Biochemist: The target is a bacterial phospholipase D: MTGFALLLVSFAGPVLSADFHPGKTTLLINREYGATLLAGLREARSSIIVSCYLFKISKFPGNMPHRIADELIRARQRGVAVTVIFEQSRDESDFLNRENRASASLLTPSGIKVRFDSLRKTSHAKVVVIDDRLVFLGSHNLTHSALSRNNEISVRIDSPEMARQIKTYLGTL

The starting nanobody, numbered sequentially like the target, is: QLQLVESGGGLVQAGGSMRLSCAASRNVFDDDVGWHRQAPGKQRELVAKIFDGGTYYADSVKGRFTISRDNTKNTVYLQMNSLKVEDTAVYYCAAYDYITLQLYWGQGTQVTVSS

Here is the predicted structure of the unmutated complex.
């Protein structure tokens, strides 16, 4: 009487983004995000990638998105490669499209590269990658309300490995 | 995927001139294209960059070096005039691809300035 032993073979699948990456982290709550991001943009030396859902630049001089836009423009003038990836809606009359396209038109004259992501899939990513190393990730839209008044939480991560993974993802949008 | 090939390096006397070329495997009209250099024992530094919206030059080369491109040949040039011994380095062409969000490098070309 020959019995077949059931061989259970476990295959370790590819290691996805679940791996731990070494890096320093700083929690950025509410207004802390805007101030910290401005400093990071001011210090940028090689590249800045912004992926945003809503970037609403107002002409009001105290407007925080306006200050962020100014730092992006100054970085570009220093020769930093600057990319802004905007979300868009299928509805051409949508507030999102109107605000993001207006903000794009303020940025492109300086040589900042802008891109609108695919209409087939919504992106809610709110990410900034600076110098292939410094990552800002969290809930903050680039709006005055999010940067000044809302309850928001984000993190700053100093990790070249995390920055690389995020950059690869953003390059697919 | 983007490939960059530098040429034009070599030996030159101080005060002389030299032109480096960087041939790209595709058009680079929408890319930032630049020259970096690395002297022995030093870190690689950006020397010049051409991009949509302007050019950049390091202070150490401003007025002596000129970056330009020829769109018909997918080639970027660095004209180096009034060369100094401290300009001795390996010069690398680099292009930033805004679609992939990646920086691509050539293999480098040696420039040696003798006194």
């Amino acid at each position: 009487m020959t019995g077949f032993a059931l061989l259970l073979v476990s295959f370790a699948g590819p290691v996805l983004s679940a791996d731990f990456h070494p890096g320093k982290t700083t929690l950025l709550i509410n207004r802390e995000y805007g101030a910290t991001l401005l400093a990071g943009l001011r210090e940028a030396r090689s590249s800045i990638i912004v992926s945003c859902y809503l970037f609403k630049i107002s002409k009001f001089p105290g407007n925080m998105p306006h200050r962020i836009a100014d730092e992006l423009i100054r970085a570009r003038q220093r020769g930093v490669a600057v990319t802004v990836i905007f979300e868009q809606s299928r509805d051409e009359s949508d507030f999102l499209n109107r605000e993001n396209r207006a903000s794009a038109s303020l940025l492109t004259p300086s040589g900042i590269k802008v891109r609108f992501d695919s209409l087939r899939k919504t992106s809610h990513a709110k990410v900034v990658v600076i110098d292939d190393r410094l990552v800002f990730l969290g809930s903050h839209n680039l709006t005055h309300s999010a940067l000044s008044r809302n309850n928001e939480i984000s993190v700053r991560i100093d990790s070249p490995e995390m920055a690389r993974q995020i950059k690869t993802y953003l390059g697919t949008l | 995927q983007l490939q960059l090939v530098e040429s034009g390096g070599g030996l030159v006397q101080a005060g002389g001139s030299m032109r480096l070329s960087c041939a790209a495997s595709r058009n680079v009209f929408d890319d930032d294209v630049g020259w970096h250099r690395q002297a022995p024992g030093k870190q690689r530094e950006l020397v010049a960059k051409i991009f949509d919206g302007g050019t950049y030059y390091a202070d150490s080369v401003k007025g002596r070096f000129t970056i330009s491109r020829d769109n018909t040949k997918n080639t970027v040039y660095l004209q180096m005039n009034s060369l100094k011994v401290e300009d001795t380095a390996v010069y690398y062409c680099a292009a930033y691809d805004y679609i992939t969000l990646q920086l691509y490098w050539g293999q480098g070309t040696q420039v040696t300035v003798s006194s």

Structural biologist: Every structure and binding effect we discuss is computed rather than measured.

Biochemist: Is F51E+Y98Q an upgrade over the start, our reference?

Structural biologist: No, it's a large predicted downgrade. In the reference, binder Phe51 in CDR2 rests on target Arg76 and Gly79. Binder Tyr98 in CDR3 hydrogen-bonds to that arginine and lies against target Ala81 and Lys113. With both rings gone, the nanobody cannot be placed reliably.

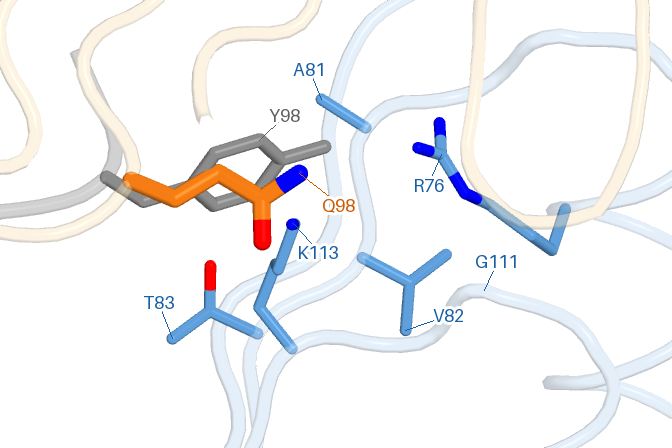
Y98Q overlaid on the earlier pose, with the old side chain gray, the new orange, and target residues including Arg76, Ala81 and Lys113 blue. Each close-up shows one of several predicted models, with close polar atoms joined by dashes; the discussion ignores those that don't recur across predictions.

Biochemist: Would Y98D+I99S tighten or loosen the grip?

Structural biologist: Loosen it greatly, with no dependable pose predicted. Binder Ile99 bonds to target Arg115 through its backbone, which serine could also do, so I suspect the lost tyrosine ring.

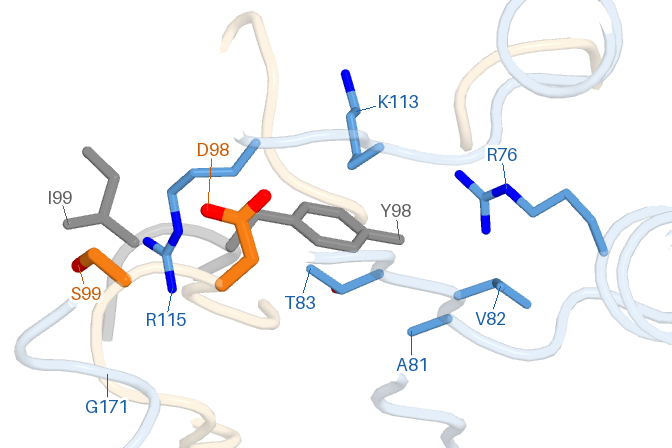
Y98D+I99S overlaid on the earlier pose, near target Arg76, Lys113 and Arg115.

Biochemist: Does Y98W+Q102Y make a better or a worse binder?

Structural biologist: A worse one, as modelled. Binder Trp98 spreads onto target Val82 and Thr83 but loses the hydrogen bond to Arg76. Binder Tyr102, like the glutamine, only grazes target Lys167. Covering more surface apparently isn't enough.

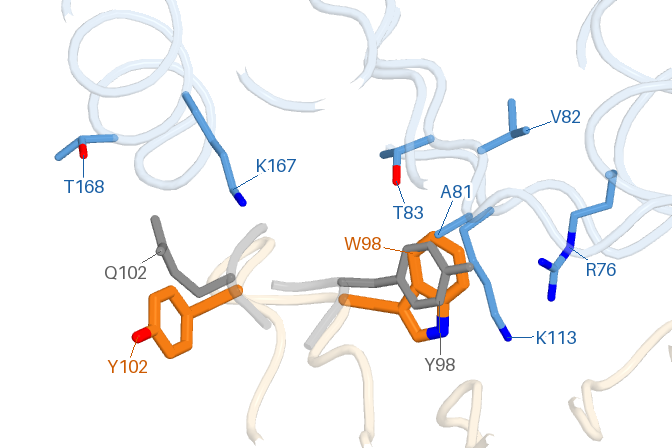
Y98W+Q102Y with target Arg76, Val82, Thr83 and Lys167.

Biochemist: Is Q102E+L103R an upgrade?

Structural biologist: Yes, a predicted upgrade, and both CDR3 edits enter the reference. Binder Glu102 turns a glancing contact with target Lys167 into a salt bridge. Binder Arg103 hydrogen-bonds to target Ser46, including its backbone, where leucine has no lasting contact. Either new polar pairing could account for the gain.

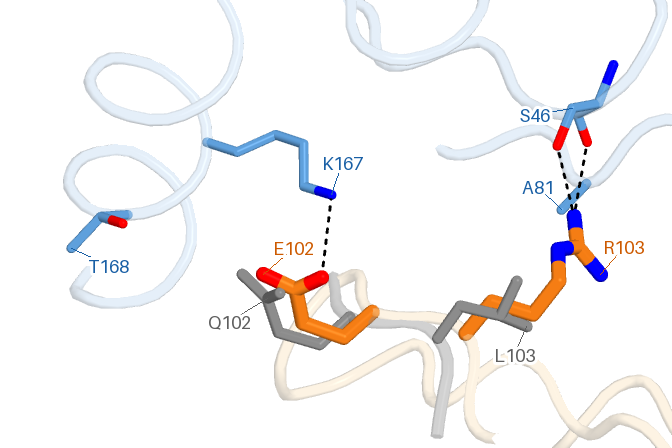
Q102E+L103R with target Ser46 and Lys167.

Biochemist: Would Y96N+Y98K tighten or loosen the grip?

Structural biologist: Loosen it sharply, the prediction says, leaving no trustworthy pose. Binder Tyr96 normally covers Ser47 and Ala81 on the target's strands. Removing it along with Tyr98 probably strips away packing, and lysine may be unwelcome near positively charged target Arg76 and Lys113.

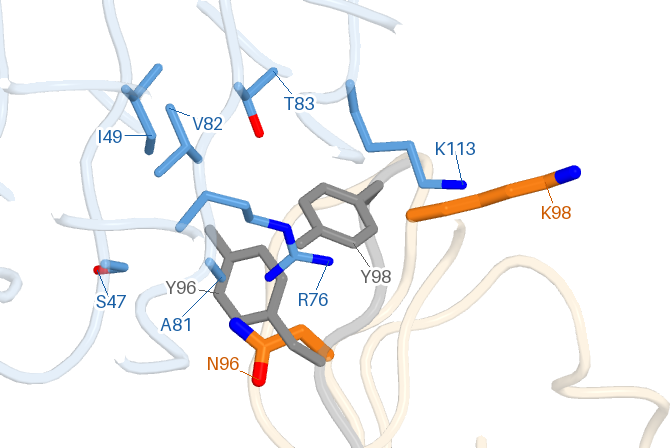
Y96N+Y98K overlaid on the earlier pose, near target Ser47, Arg76, Ala81 and Lys113.

Biochemist: Is the binder better or worse with F29I+T100V?

Structural biologist: Better, by prediction, so both edits join the reference. Neither binder position, 29 in CDR1 or 100 in CDR3, touches the target steadily before or after. The contacts don't explain this gain.

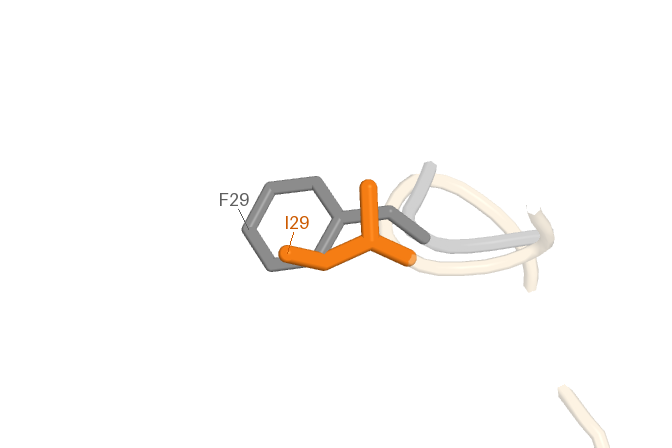
F29I, with no target residue close enough to draw.

Biochemist: Is D32E+G53D an upgrade over that reference?

Structural biologist: No, a large computed downgrade. Binder Glu32 keeps aspartate's salt bridge to target Arg76, and binder position 53 still only skims the target loop at Gly111. Elsewhere, binder Asp30 loses its backbone bond to target Lys113 and binder Lys49 its packing on target Gly79, though binder Asp52 gains a bridge to Lys113. The larger side chains may shift the loops.

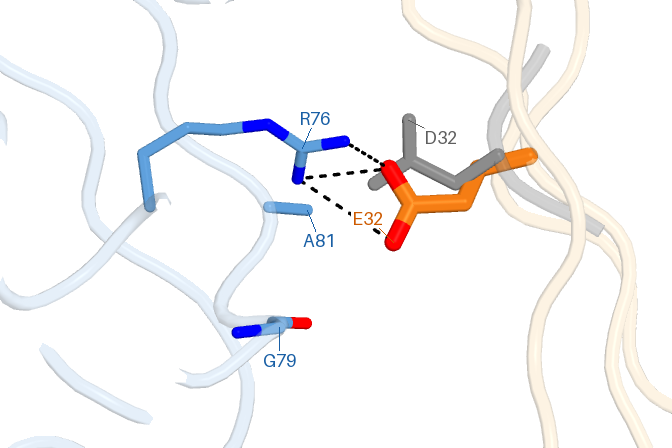
D32E with target Arg76, Gly79 and Ala81.

Biochemist: Would F51E+I99Y tighten or loosen the hold?

Structural biologist: Loosen it greatly, as modelled. Binder Glu51 still lies against target Arg76 and adds a salt bridge, while binder Tyr99 keeps the backbone bond to target Arg115. But binder Tyr56 comes off target Arg78 and Gly79, and binder Lys49 nears the like-charged Arg76. The new bridge seems poor compensation.

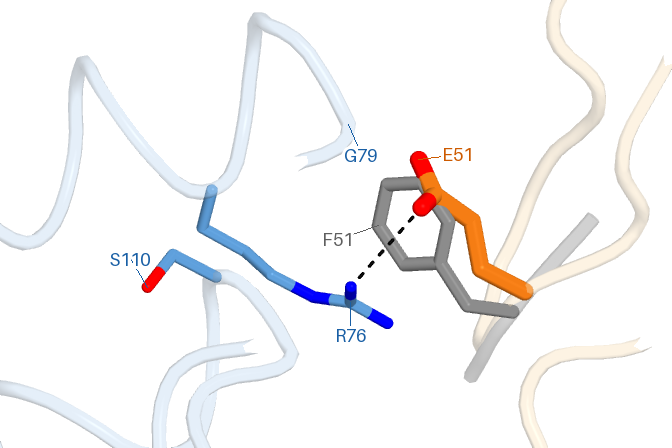
F51E with target Arg76, Gly79 and Ser110.

Biochemist: Does F51S+R103T give a better or a worse binder?

Structural biologist: A worse one, in the prediction. Binder Ser51 replaces ring packing on target Arg76 with a hydrogen bond, and the shorter binder Thr103 loses the bonds to target Ser46. This step can't separate those costs.

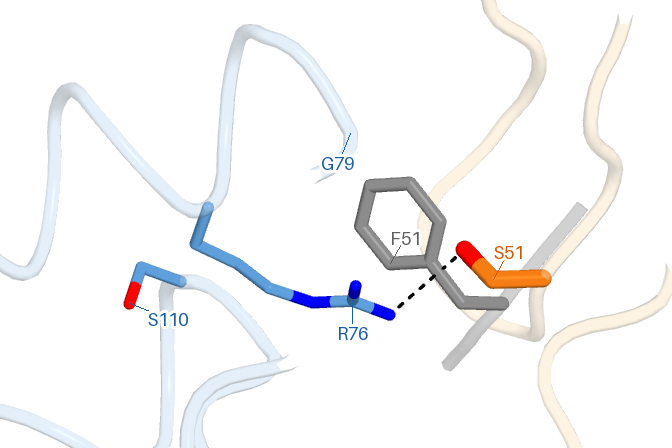
F51S with target Arg76, Gly79 and Ser110.

Biochemist: Is D32E+Y98F an upgrade?

Structural biologist: No, a steep predicted downgrade. Binder Glu32 still bridges to target Arg76, but binder Phe98 lacks the hydroxyl that bonds to that arginine, and binder Lys49 brings positive charge close. Both steps containing D32E fare badly, suggesting that the acid's length matters.

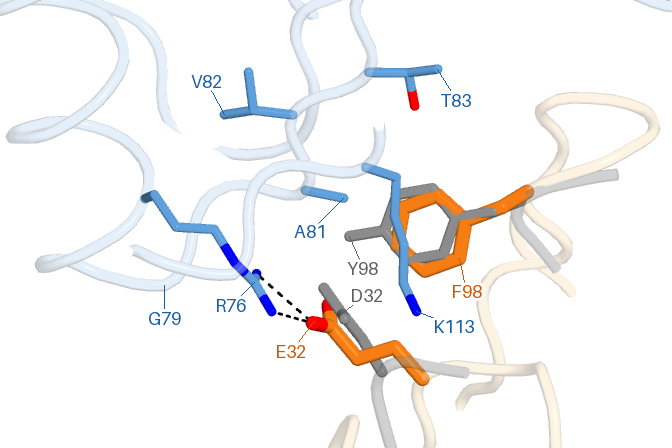
D32E+Y98F with target Arg76, Ala81 and Lys113.

Biochemist: Would D30Y+Y98F tighten or loosen the grip?

Structural biologist: Likely neither: predicted binding is comparable, and the reference stays. Binder Phe98 gives up the bond to target Arg76 but still covers Ala81 and Lys113. Binder Tyr30 loses the backbone bond to that lysine, while binder Asp52 gains a salt bridge to it. The hydroxyl looks dispensable, which points toward D32E in the previous step.

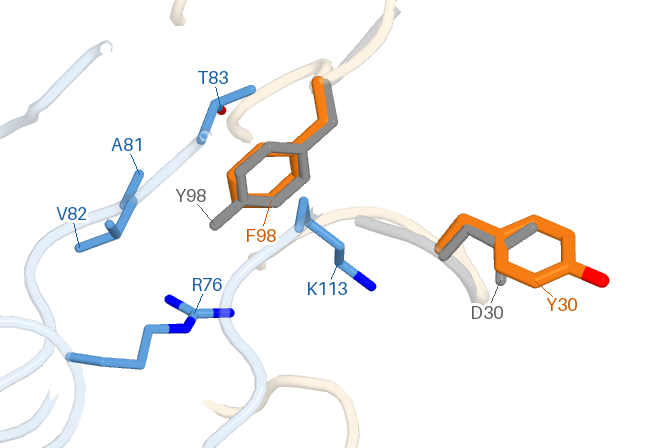
D30Y+Y98F with target Arg76, Ala81 and Lys113.

Biochemist: Better or worse with Y56V+Y96D?

Structural biologist: Worse, as computed. Binder Val56 keeps tyrosine's contacts with target Arg78 and Gly79. Binder Asp96, however, loses target Ser47, and binder Tyr98 loses its bond to target Arg76 and its packing on Ala81, leaning on Arg115 instead. The ring at 96 may help seat CDR3.

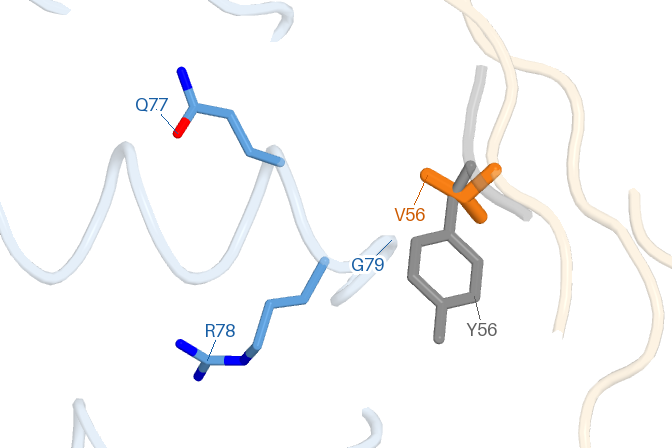
Y56V with target Gln77, Arg78 and Gly79.

Biochemist: Is D30Y+Y98L an upgrade?

Structural biologist: No, a large modelled downgrade. Binder Tyr30 makes no stable contact, while Leu98 touches target Ala81, Val82 and Lys113, its backbone bonding to Thr83 rather than Arg115. Binder Tyr96 loses target Ser47, and binder Glu102 its salt bridge. Only position 98 differs from D30Y+Y98F, so a flat ring appears to suit it much better than a branched chain.

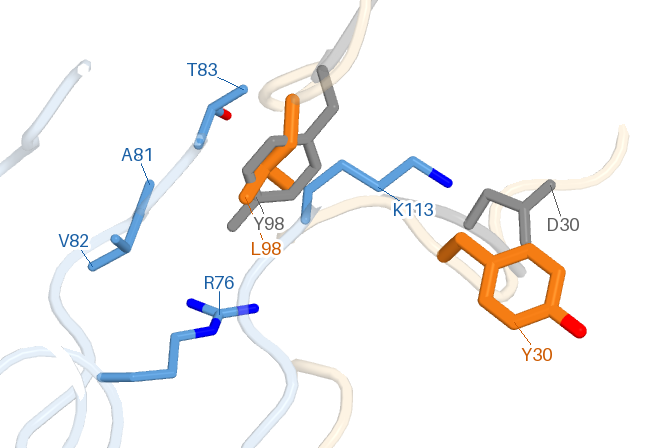
D30Y+Y98L with target Ala81, Val82, Thr83 and Lys113.

Biochemist: Would D52N+L101K tighten or loosen the hold?

Structural biologist: Loosen it severely, with no convincing pose predicted. In the reference, binder Asp52 only brushes the target, whereas Leu101 nestles between target strand residues Ile49 and Thr83 and helix residues Lys167 and Leu170. Putting a charge into that largely nonpolar patch is the likelier cause.

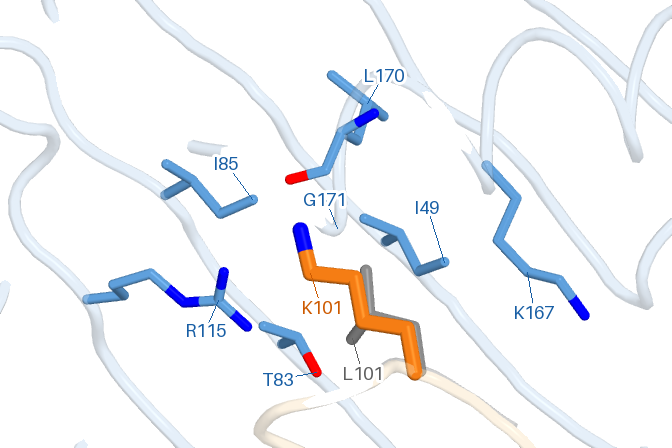
L101K overlaid on the earlier pose, near target Ile49, Thr83, Lys167 and Leu170.

Biochemist: Does Y56V+Y98H make a better or a worse binder?

Structural biologist: A better one, by prediction, and the reference takes both edits. Binder His98 keeps a ring against target Ala81 and Lys113 and hydrogen-bonds to Thr83 instead of Arg76. Binder Asp30 and Asp52 both gain salt bridges to target Lys113. Binder Val56 retains target Gly79 but loses Arg78. A compact polar ring may fit especially well, though neither edit is tested alone.

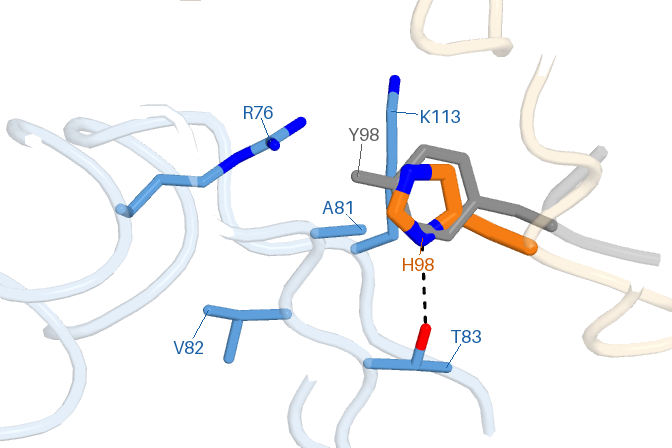
Y98H with target Arg76, Ala81, Thr83 and Lys113.

Biochemist: Is F51D+E102G an upgrade?

Structural biologist: No, a large predicted downgrade. Binder Asp51 trades packing on target Arg76 and Gly79 for a salt bridge to that arginine, while binder Asp32 loses its own, perhaps through competition. Binder Gly102 cannot bridge to target Lys167, and binder Leu101 slips off that lysine too.

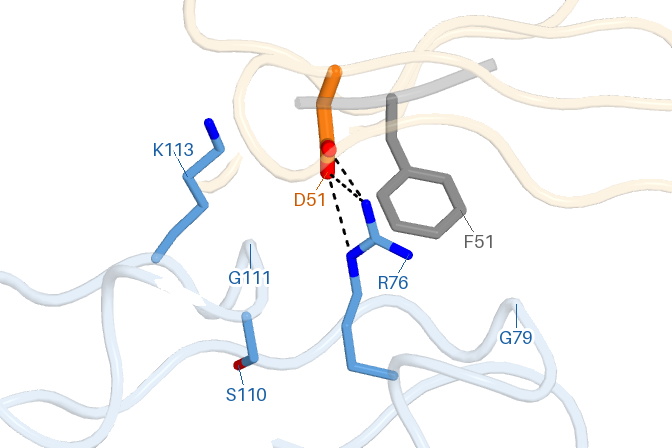
F51D with target Arg76, Gly79 and Lys113.

Biochemist: Would D32W+L101E tighten or loosen the grip?

Structural biologist: Loosen it drastically, as modelled, with no reliable placement. Binder Trp32 cannot form a salt bridge with target Arg76, and binder Glu101 would carry charge toward target Ile49 and Leu170, where leucine fits. Either could be responsible.

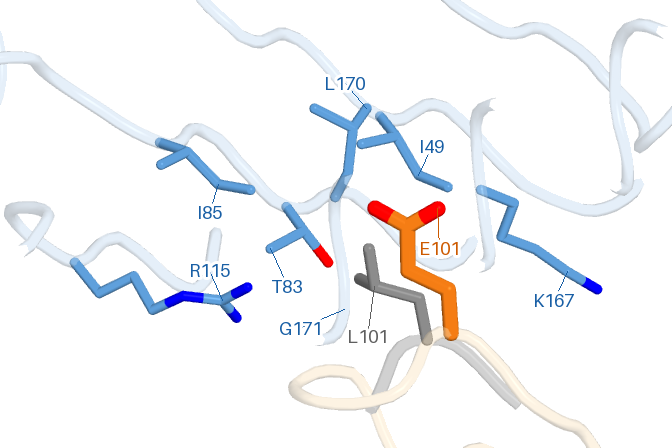
L101E overlaid on the earlier pose, near target Ile49, Thr83, Lys167 and Leu170.

Biochemist: Which design is best overall?

Structural biologist: The one carrying F29I+Y56V+Y98H+T100V+Q102E+L103R. It is predicted to bind far better than the start, with a confidently modelled interface.

Its sequence is: QLQLVESGGGLVQAGGSMRLSCAASRNVIDDDVGWHRQAPGKQRELVAKIFDGGTVYADSVKGRFTISRDNTKNTVYLQMNSLKVEDTAVYYCAAYDHIVLERYWGQGTQVTVSS

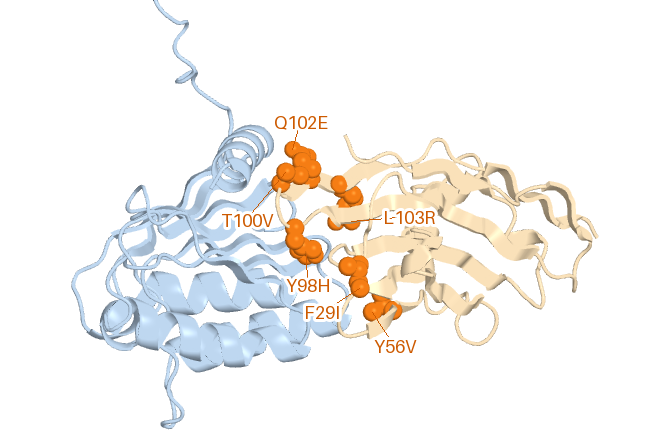
The whole final complex, target pale blue and binder pale orange, with side chains that differ from the start as orange spheres.

Biochemist: What does this target want from a binder?

Structural biologist: The predictions favor a CDR3 that packs against the target's strands. That means binder Tyr96 over target Ser47 and Ala81, and nonpolar binder Leu101 against target Ile49 and Leu170. At binder position 98 they favor a modestly sized ring, with histidine in the best design and tyrosine or phenylalanine workable. Binder position 99 holds target Arg115 through its backbone.

Around that core, they favor polar partners: binder Asp32 for target Arg76, binder Asp30 and Asp52 for target Lys113, binder Glu102 for target Lys167, and binder Arg103 for target Ser46. In CDR2 they favor keeping Phe51, while valine suffices at 56.

They disfavor charge at binder position 101, bigger residues at 32, small or acidic replacements at 51 and 96, and tryptophan or a ringless side chain at 98. Since the edits come in pairs, most of these preferences are inferences. Even on this positively charged surface, variants that trade the ring at 51 for a salt bridge are predicted to bind far worse.